User: The target is a bacterial DZANK-type domain-containing protein.

Target sequence: MAVCNRCGKEMSDASVTTCEGNDSVTYPDGKALPTVPYDPGRLHLPKWFRCPDCNVVPGGRHHSNCDQEYCPNCGGQLISCDCFDAV

Starting nanobody, numbered sequentially: QVQLVETGGGLVQPGGSLKLSCAASGSTSGIIYYGWYRQAPGKQRELVATMYEDRPEISEDSVKGRFTISRDNAKNTVYLQMNSLKPEDTAVYYCNAISKYYRTTFYWGQGTQVTVSS

Folding the sequences together gives this model.
Amino acid sequence: MAVCNRCGKEMSDASVTTCEGNDSVTYPDGKALPTVPYDPGRLHLPKWFRCPDCNVVPGGRHHSNCDQEYCPNCGGQLISCDCFDAV
Amino acid sequence: QVQLVETGGGLVQPGGSLKLSCAASGSTSGIIYYGWYRQAPGKQRELVATMYEDRPEISEDSVKGRFTISRDNAKNTVYLQMNSLKPEDTAVYYCNAISKYYRTTFYWGQGTQVTVSS
Repeated sequence: MAVCNRCGKEMSDASVTTCEGNDSVTYPDGKALPTVPYDPGRLHLPKWFRCPDCNVVPGGRHHSNCDQEYCPNCGGQLISCDCFDAV
Repeated sequence: QVQLVETGGGLVQPGGSLKLSCAASGSTSGIIYYGWYRQAPGKQRELVATMYEDRPEISEDSVKGRFTISRDNAKNTVYLQMNSLKPEDTAVYYCNAISKYYRTTFYWGQGTQVTVSS
């Protein structure tokens, strides 16, 4: 059982298709970019395949801390990319 | 760590049959998905069939009715039975697996060549 700390929904609940409120990423410099929705084609997965980490449907917004969410700024993994580093 | 090894490829005449195997070894208890993919020369890799946990599906329309995916749980092996083979089925066939234990990890085999030619 895993509850998203952004939207409060249970991620294993099949009726939960997206993370409500995950619309943009705000960076330390104040820039805001739209989040990258889940795309199974980017992972070579079937079109119906829910995100293997956070369980959102194709086209849905990833839940908090998902390891499959891409950074809209650099294209890397959002949870680990350098775009949030302080200099 | 998971290793995937494909076997069973070869040269076969049109109308013939082959059975591919994808044997998984290592930390296999976290595997939630197997996929068979193929890539012909000069073409993009395409998804052929999936085994999501224990739910088989044939994903490519041109092979529906001719290909079947199955698994042997005791051997940690997934099979692709290919019947009524056609020259357009010629490709390298790859096995893919997703493991979800600590973090989501994708594994690929080395591929096995299937050639359908008279």

Expert: All structures and binding effects here are model predictions, so experiments might show something different.

User: Evaluate the effect on affinity of changing the binder's glutamate 57 to glutamine.

Expert: Predicted affinity decreases. In the starting design, our reference, Glu57 of CDR2 lies against the target's Trp48 and hydrogen-bonds to it. Glutamine is similar in size but uncharged, and the variant has no reliable placement on the target. The carboxylate may be the better partner for the indole NH.

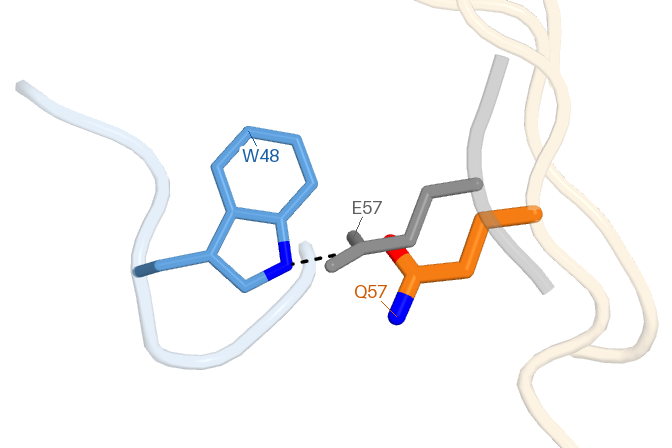
Glutamate 57 to glutamine beside Trp48, with the old side chain gray, the new one orange and target residues blue. Only one of the repeated predictions is pictured each time, with dashes for its possible hydrogen bonds; the text follows the consensus of the predictions, so the two can differ.

User: How would the binder fare with threonine 50 to tyrosine and arginine 103 to leucine?

Expert: Likely far worse than the reference. Thr50 in CDR2 touches the target's Pro46, and Arg103 in CDR3 rests against its Asp67. No dependable binding mode emerges. Tyrosine may crowd the proline, and leucine removes a positive charge near an acid, but their effects can't be separated.

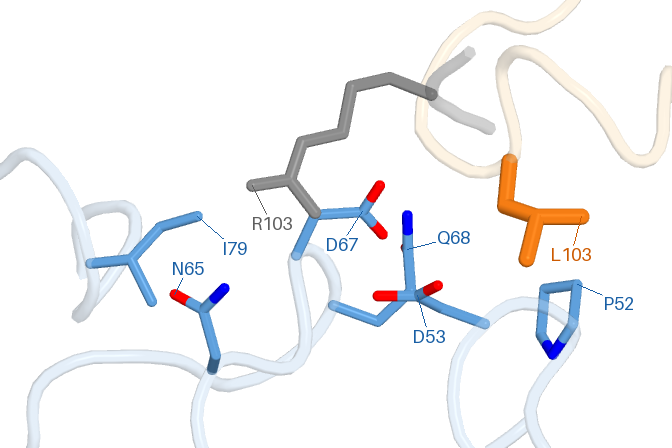
Arginine 103 to leucine, overlaid on the earlier pose near target Asp67, Gln68 and Ile79.

User: Which way does glutamate 57 to lysine shift affinity?

Expert: Downward; affinity likely drops steeply, and the pose becomes uncertain. Lysine reverses the charge and cannot accept a hydrogen bond from the target's Trp48. Since it fares worse than glutamine, an acceptor here, ideally a charged one, seems to matter.

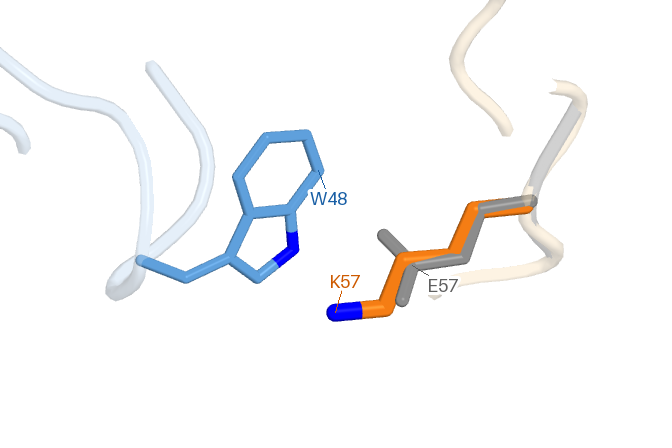
Glutamate 57 to lysine beside target Trp48.

User: What does tyrosine 34 to arginine do to affinity?

Expert: It raises predicted affinity, and this variant becomes the reference. Neither side chain at this CDR1 position keeps contact with the target, so the contacts don't explain the gain.

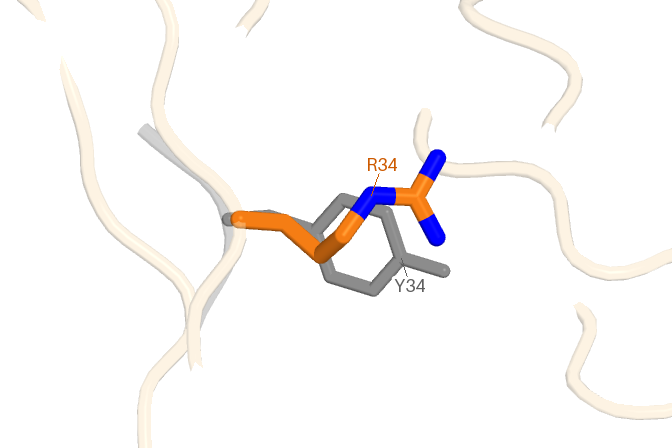
Tyrosine 34 to arginine, with no target residue close enough to draw.

User: Does binding rise after isoleucine 32 to valine, tyrosine 33 to phenylalanine, tyrosine 52 to histidine and glutamate 57 to glycine?

Expert: No, it is predicted to fall sharply. In the reference, Ile32 grazes the target's Pro52, Tyr33 covers its Leu45, Pro46 and Phe49, and Tyr52 meets its Trp48 and Phe49. The variant finds no convincing pose. Glycine removes the side chain that bonds to Trp48, a plausible cause, though any of the edits could contribute.

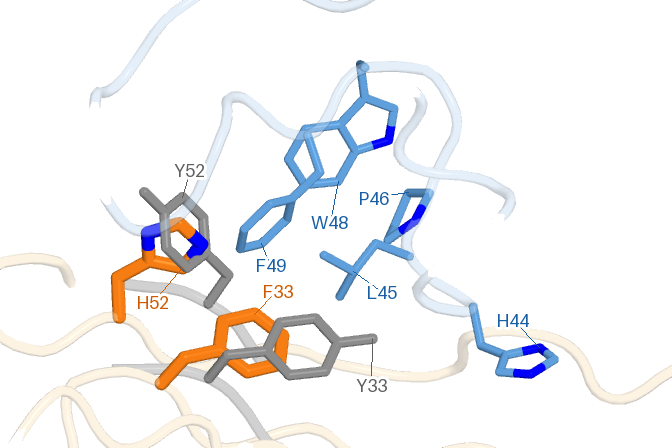
Tyrosine 33 to phenylalanine and tyrosine 52 to histidine near target Leu45, Pro46, Trp48 and Phe49.

User: Evaluate glycine 30 to asparagine, glutamate 57 to aspartate, serine 99 to asparagine and threonine 105 to arginine together.

Expert: Predicted affinity decreases greatly, with no trustworthy pose. Of these binder residues, only Glu57 steadily touches the target. Aspartate keeps the charge but may be too short to reach the target's Trp48, while the other edits could disturb the binder's loops.

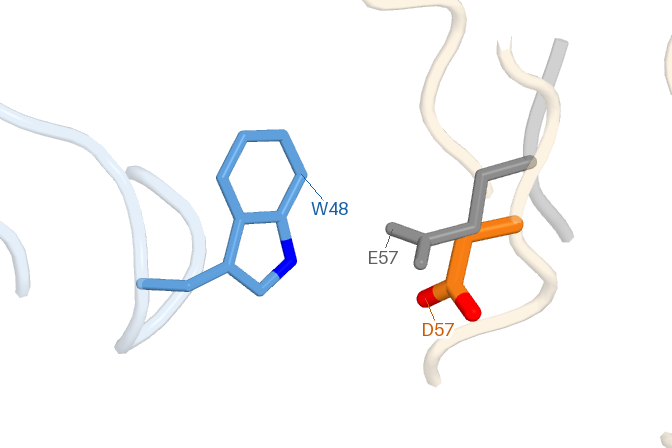
Glutamate 57 to aspartate beside target Trp48.

User: Were the binder to carry phenylalanine 106 to asparagine, how would it fare?

Expert: Likely worse than the reference. Phe106 in CDR3 lies against the target's Leu43 and Leu45, whereas asparagine hydrogen-bonds to the Leu43 backbone. The binder's Trp108 picks up the target's His44, but its Thr50 and Glu57 lose their packing on Pro46 and Trp48. The new bond apparently cannot replace a ring covering nonpolar surface.

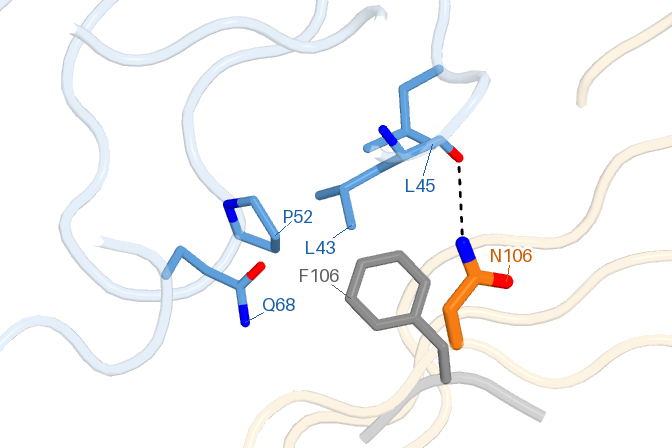
Phenylalanine 106 to asparagine near target Leu43, Leu45, Pro52 and Gln68.

User: Predict the direction of the shift from tyrosine 33 to valine with threonine 104 to tyrosine.

Expert: Downward; affinity likely drops a long way, and the binder can't be placed reliably. Valine probably cannot span the target's Leu45, Pro46 and Phe49 as Tyr33 does. Thr104 in CDR3 sits against the target's Pro52 and bonds to its Asp67 through backbone and side chain, a spot where tyrosine may be too bulky. Either edit could be responsible.

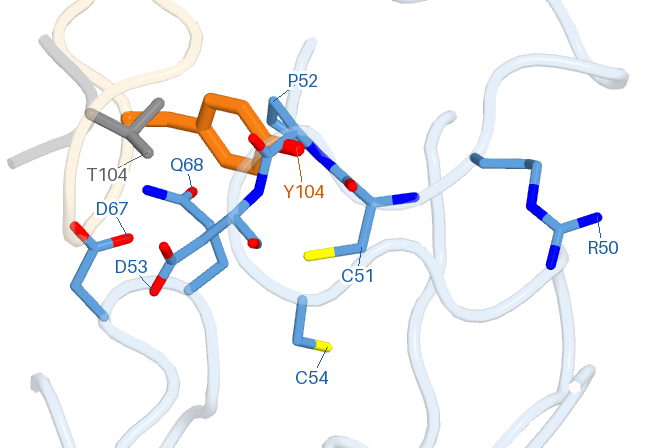
Threonine 104 to tyrosine, overlaid on the earlier pose near target Pro52, Asp53, Asp67 and Gln68.

User: What do tyrosine 33 to arginine and isoleucine 98 to leucine do?

Expert: They lower predicted affinity severely, leaving no settled pose. Tyr33 in CDR1 and Ile98 in CDR3 both press on the target's Leu45 and Phe49. Arginine brings charge to this greasy patch, and leucine changes the branching, so both may spoil the fit.

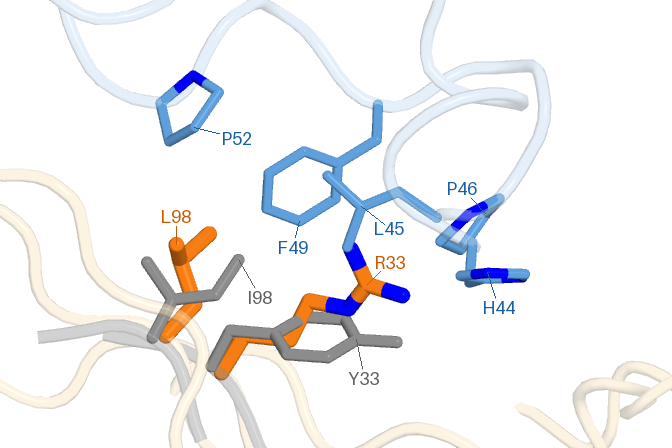
Tyrosine 33 to arginine and isoleucine 98 to leucine, overlaid on the earlier pose near target Leu45, Pro46 and Phe49.

User: Determine whether binding rises after tyrosine 52 to methionine.

Expert: No, it falls in the prediction. Tyr52 in CDR2 meets both Trp48 and Phe49 of the target, while methionine keeps only Phe49. The binder's Arg103 also slips off the target's Asp67. A broad ring seems better suited to bridging these aromatics than a flexible chain.

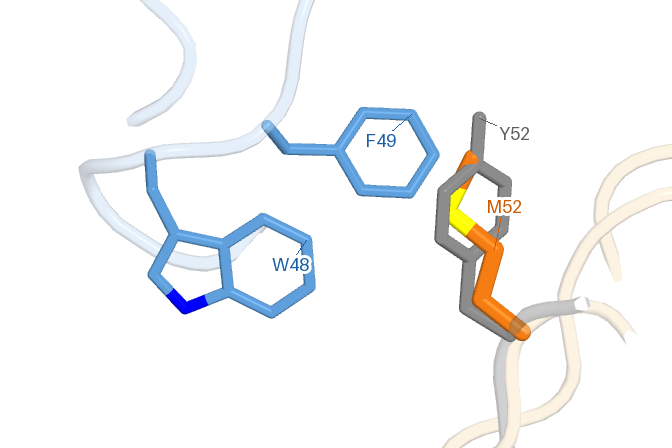
Tyrosine 52 to methionine beside target Trp48 and Phe49.

User: Evaluate arginine 55 to leucine, proline 56 to leucine, threonine 104 to valine and phenylalanine 106 to tyrosine.

Expert: Predicted affinity increases, and all four edits enter the reference. In CDR2, Leu55 reaches the target's Trp48, which Arg55 did not, while position 56 stays out of contact. Val104 gives up threonine's side-chain bond to the target's Asp67 but keeps the backbone bond, and extends its packing from Pro52 to Asp53 and Gln68. Tyr106 keeps the target's Leu43 and trades Leu45 for packing and a hydrogen bond with Gln68.

Elsewhere, the binder's Thr50 gains Trp48, and its Lys100 stops packing against Asp53. Wider coverage of Trp48 and Gln68 may explain the gain, but no single edit can be credited.

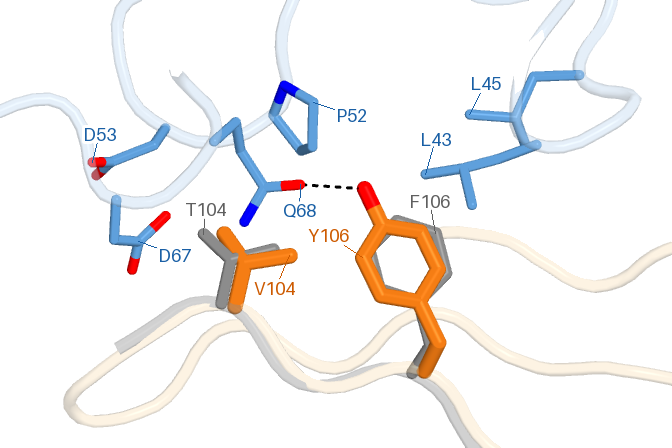
Threonine 104 to valine and phenylalanine 106 to tyrosine near target Leu43, Pro52, Asp67 and Gln68.

User: How would the binder fare with glutamate 53 to glycine and leucine 55 to arginine?

Expert: Likely on par with the reference, which stays. The binder's position 53 has no lasting contact either way. Arg55 now rests on the target's Trp48 as leucine did, although the binder's Thr50 loses touch with it. Leucine therefore seems dispensable, perhaps because arginine's long chain can also lie along the ring.

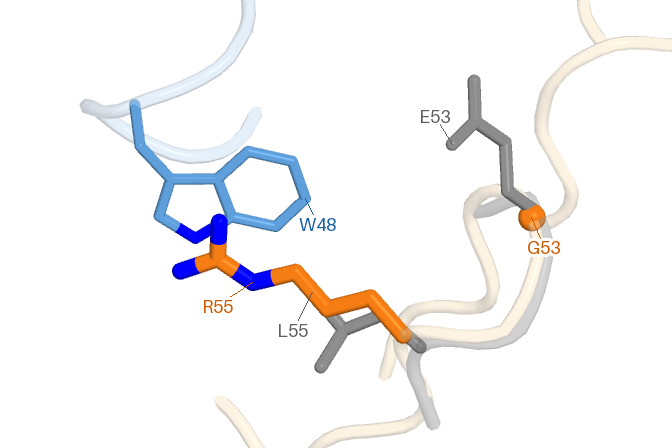
Leucine 55 to arginine and glutamate 53 to glycine, with target Trp48.

User: Which way do leucine 55 to phenylalanine and glutamate 57 to aspartate shift affinity?

Expert: Downward; affinity likely drops. Phe55 still contacts the target's Trp48, but Asp57 only brushes it and loses the hydrogen bond. This suggests that position 57 needs glutamate's reach as well as its charge, though phenylalanine may share the blame.

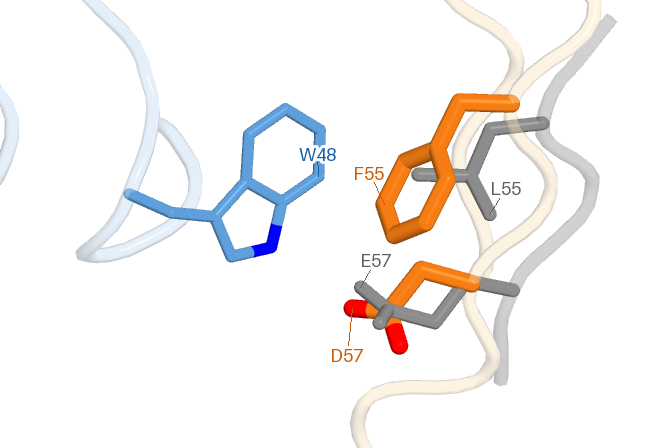
Leucine 55 to phenylalanine and glutamate 57 to aspartate beside target Trp48.

User: What do tyrosine 101 to aspartate and tyrosine 106 to phenylalanine do?

Expert: Nothing meaningful; predicted affinity holds steady and the reference stays. Position 101 in CDR3 has no stable contact before or after. Phe106 retains the target's Leu43 but loses Gln68, and the binder's Ile98 leaves Phe49. Either the tyrosine's hydroxyl matters little, or Asp101 offsets its loss.

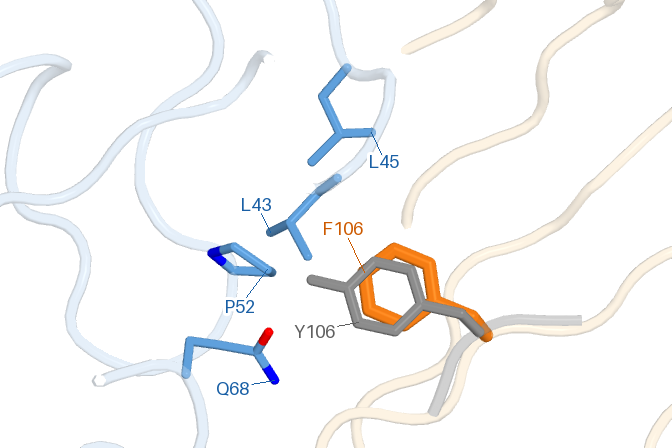
Tyrosine 106 to phenylalanine near target Leu43, Leu45, Pro52 and Gln68.

User: Does binding rise after isoleucine 98 to serine?

Expert: No, the predicted binding falls heavily, and no credible pose remains. Ile98 fits against the target's Leu45 and Phe49. Small, polar serine probably leaves a gap there, and this lone edit marks the position as a likely hydrophobic anchor.

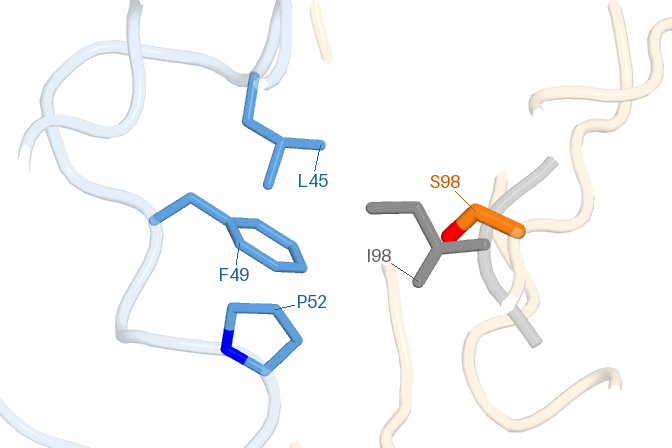
Isoleucine 98 to serine near target Leu45, Phe49 and Pro52.

User: Evaluate leucine 55 to asparagine, lysine 100 to alanine, arginine 103 to leucine and tyrosine 106 to glutamine.

Expert: Predicted affinity decreases greatly. Asn55 leaves the target's Trp48. Ala100 forfeits lysine's salt bridge to the target's Asp53 and its bonds to the Pro52 and Asp53 backbone. Leu103 packs against Asp67, which arginine only skimmed. Gln106 swaps the ring's contacts with Leu43 and Gln68 for a bond to the Leu43 backbone.

The binder's Trp108 gains His44, but its Glu57 loses the bond to Trp48, Thr50 leaves that ring, and Ile98 leaves Phe49. Position 106 echoes the earlier asparagine, though the loss can't be pinned on one edit.

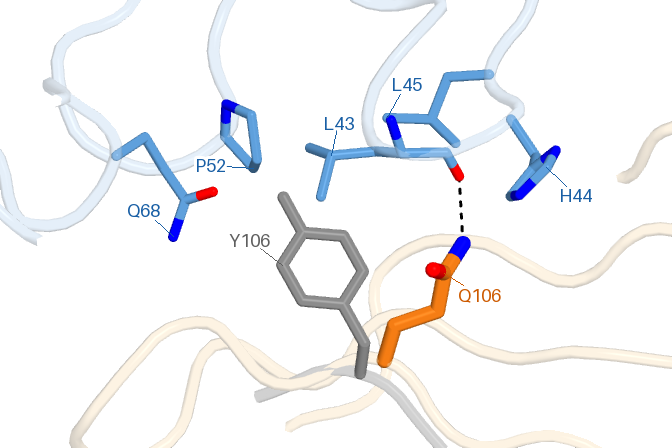
Tyrosine 106 to glutamine near target Leu43, His44, Leu45 and Gln68.

User: Were the binder to carry just tyrosine 33 to phenylalanine, how would it fare?

Expert: Likely worse than the reference. The ring still covers the target's Leu45, Pro46 and Phe49, so its own contacts don't explain the drop. The binder's Ile32 gains the target's Pro52, while Thr50 loses Trp48 and Lys100 loses its bond to the Pro52 backbone. The hydroxyl may help position the surrounding loops.

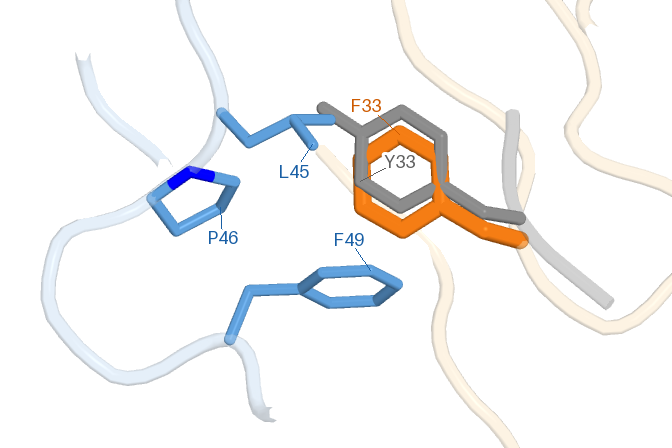
Tyrosine 33 to phenylalanine against target Leu45, Pro46 and Phe49.

User: Predict the direction of the shift from glycine 30 to serine with tyrosine 101 to aspartate.

Expert: Upward; affinity likely rises, and both edits are kept. Neither the CDR1 nor the CDR3 position steadily touches the target, before or after. The binder's Lys100 even loses its bonds to the target's backbone, keeping the salt bridge to Asp53. The contacts offer no explanation, and neither edit is tested alone.

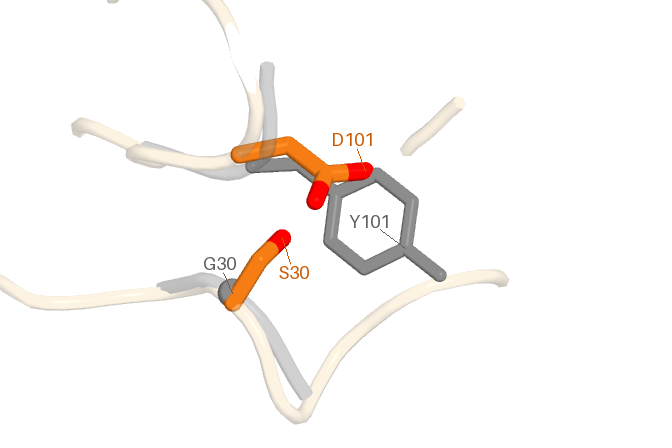
Glycine 30 to serine and tyrosine 101 to aspartate, with no target residue close enough to draw.

User: Which design is best overall?

Expert: That last variant, which is predicted to bind far better than the start, with moderate confidence in its interface. It carries Ser30, Arg34, Leu55, Leu56, Asp101, Val104 and Tyr106.

Final sequence: QVQLVETGGGLVQPGGSLKLSCAASGSTSSIIYRGWYRQAPGKQRELVATMYEDLLEISEDSVKGRFTISRDNAKNTVYLQMNSLKPEDTAVYYCNAISKDYRVTYYWGQGTQVTVSS

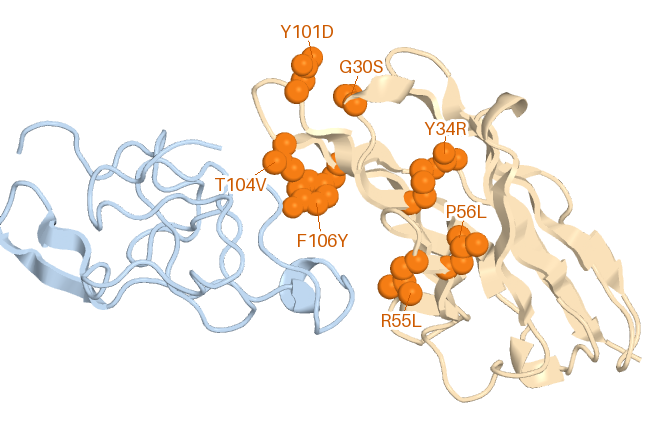
The final complex, with the target pale blue, the binder pale orange and side chains that differ from the start as orange spheres.

User: What does this target want from a binder?

Expert: The predictions favor close nonpolar cover of the target's stretch from Leu43 to Phe49, mostly loop. That means the binder's Tyr33, hydroxyl included, over Leu45, Pro46 and Phe49, its Ile98 against Leu45 and Phe49, and its Tyr52 across Trp48 and Phe49. Position 106 favors an aromatic ring on Leu43. Glutamate is preferred at 57, apparently for its length and its ability to accept a hydrogen bond from Trp48, while 55 tolerates leucine or arginine.

With less direct evidence, they favor compact Thr50 and Val104, and Lys100 paired with the target's Asp53. The binder's framework residues Tyr37 and Arg45 bond to the target's His44, and its Leu47 touches Pro46, but none is varied. Ser30, Arg34 and Asp101 accompany predicted gains without steady contacts.

The predictions argue against neutralizing, reversing or shortening Glu57, putting polar side chains at 98 or amides at 106, and replacing Tyr33 or Tyr52. Bulky rings at 50 and 104 are also suspect, although they appear only alongside other edits.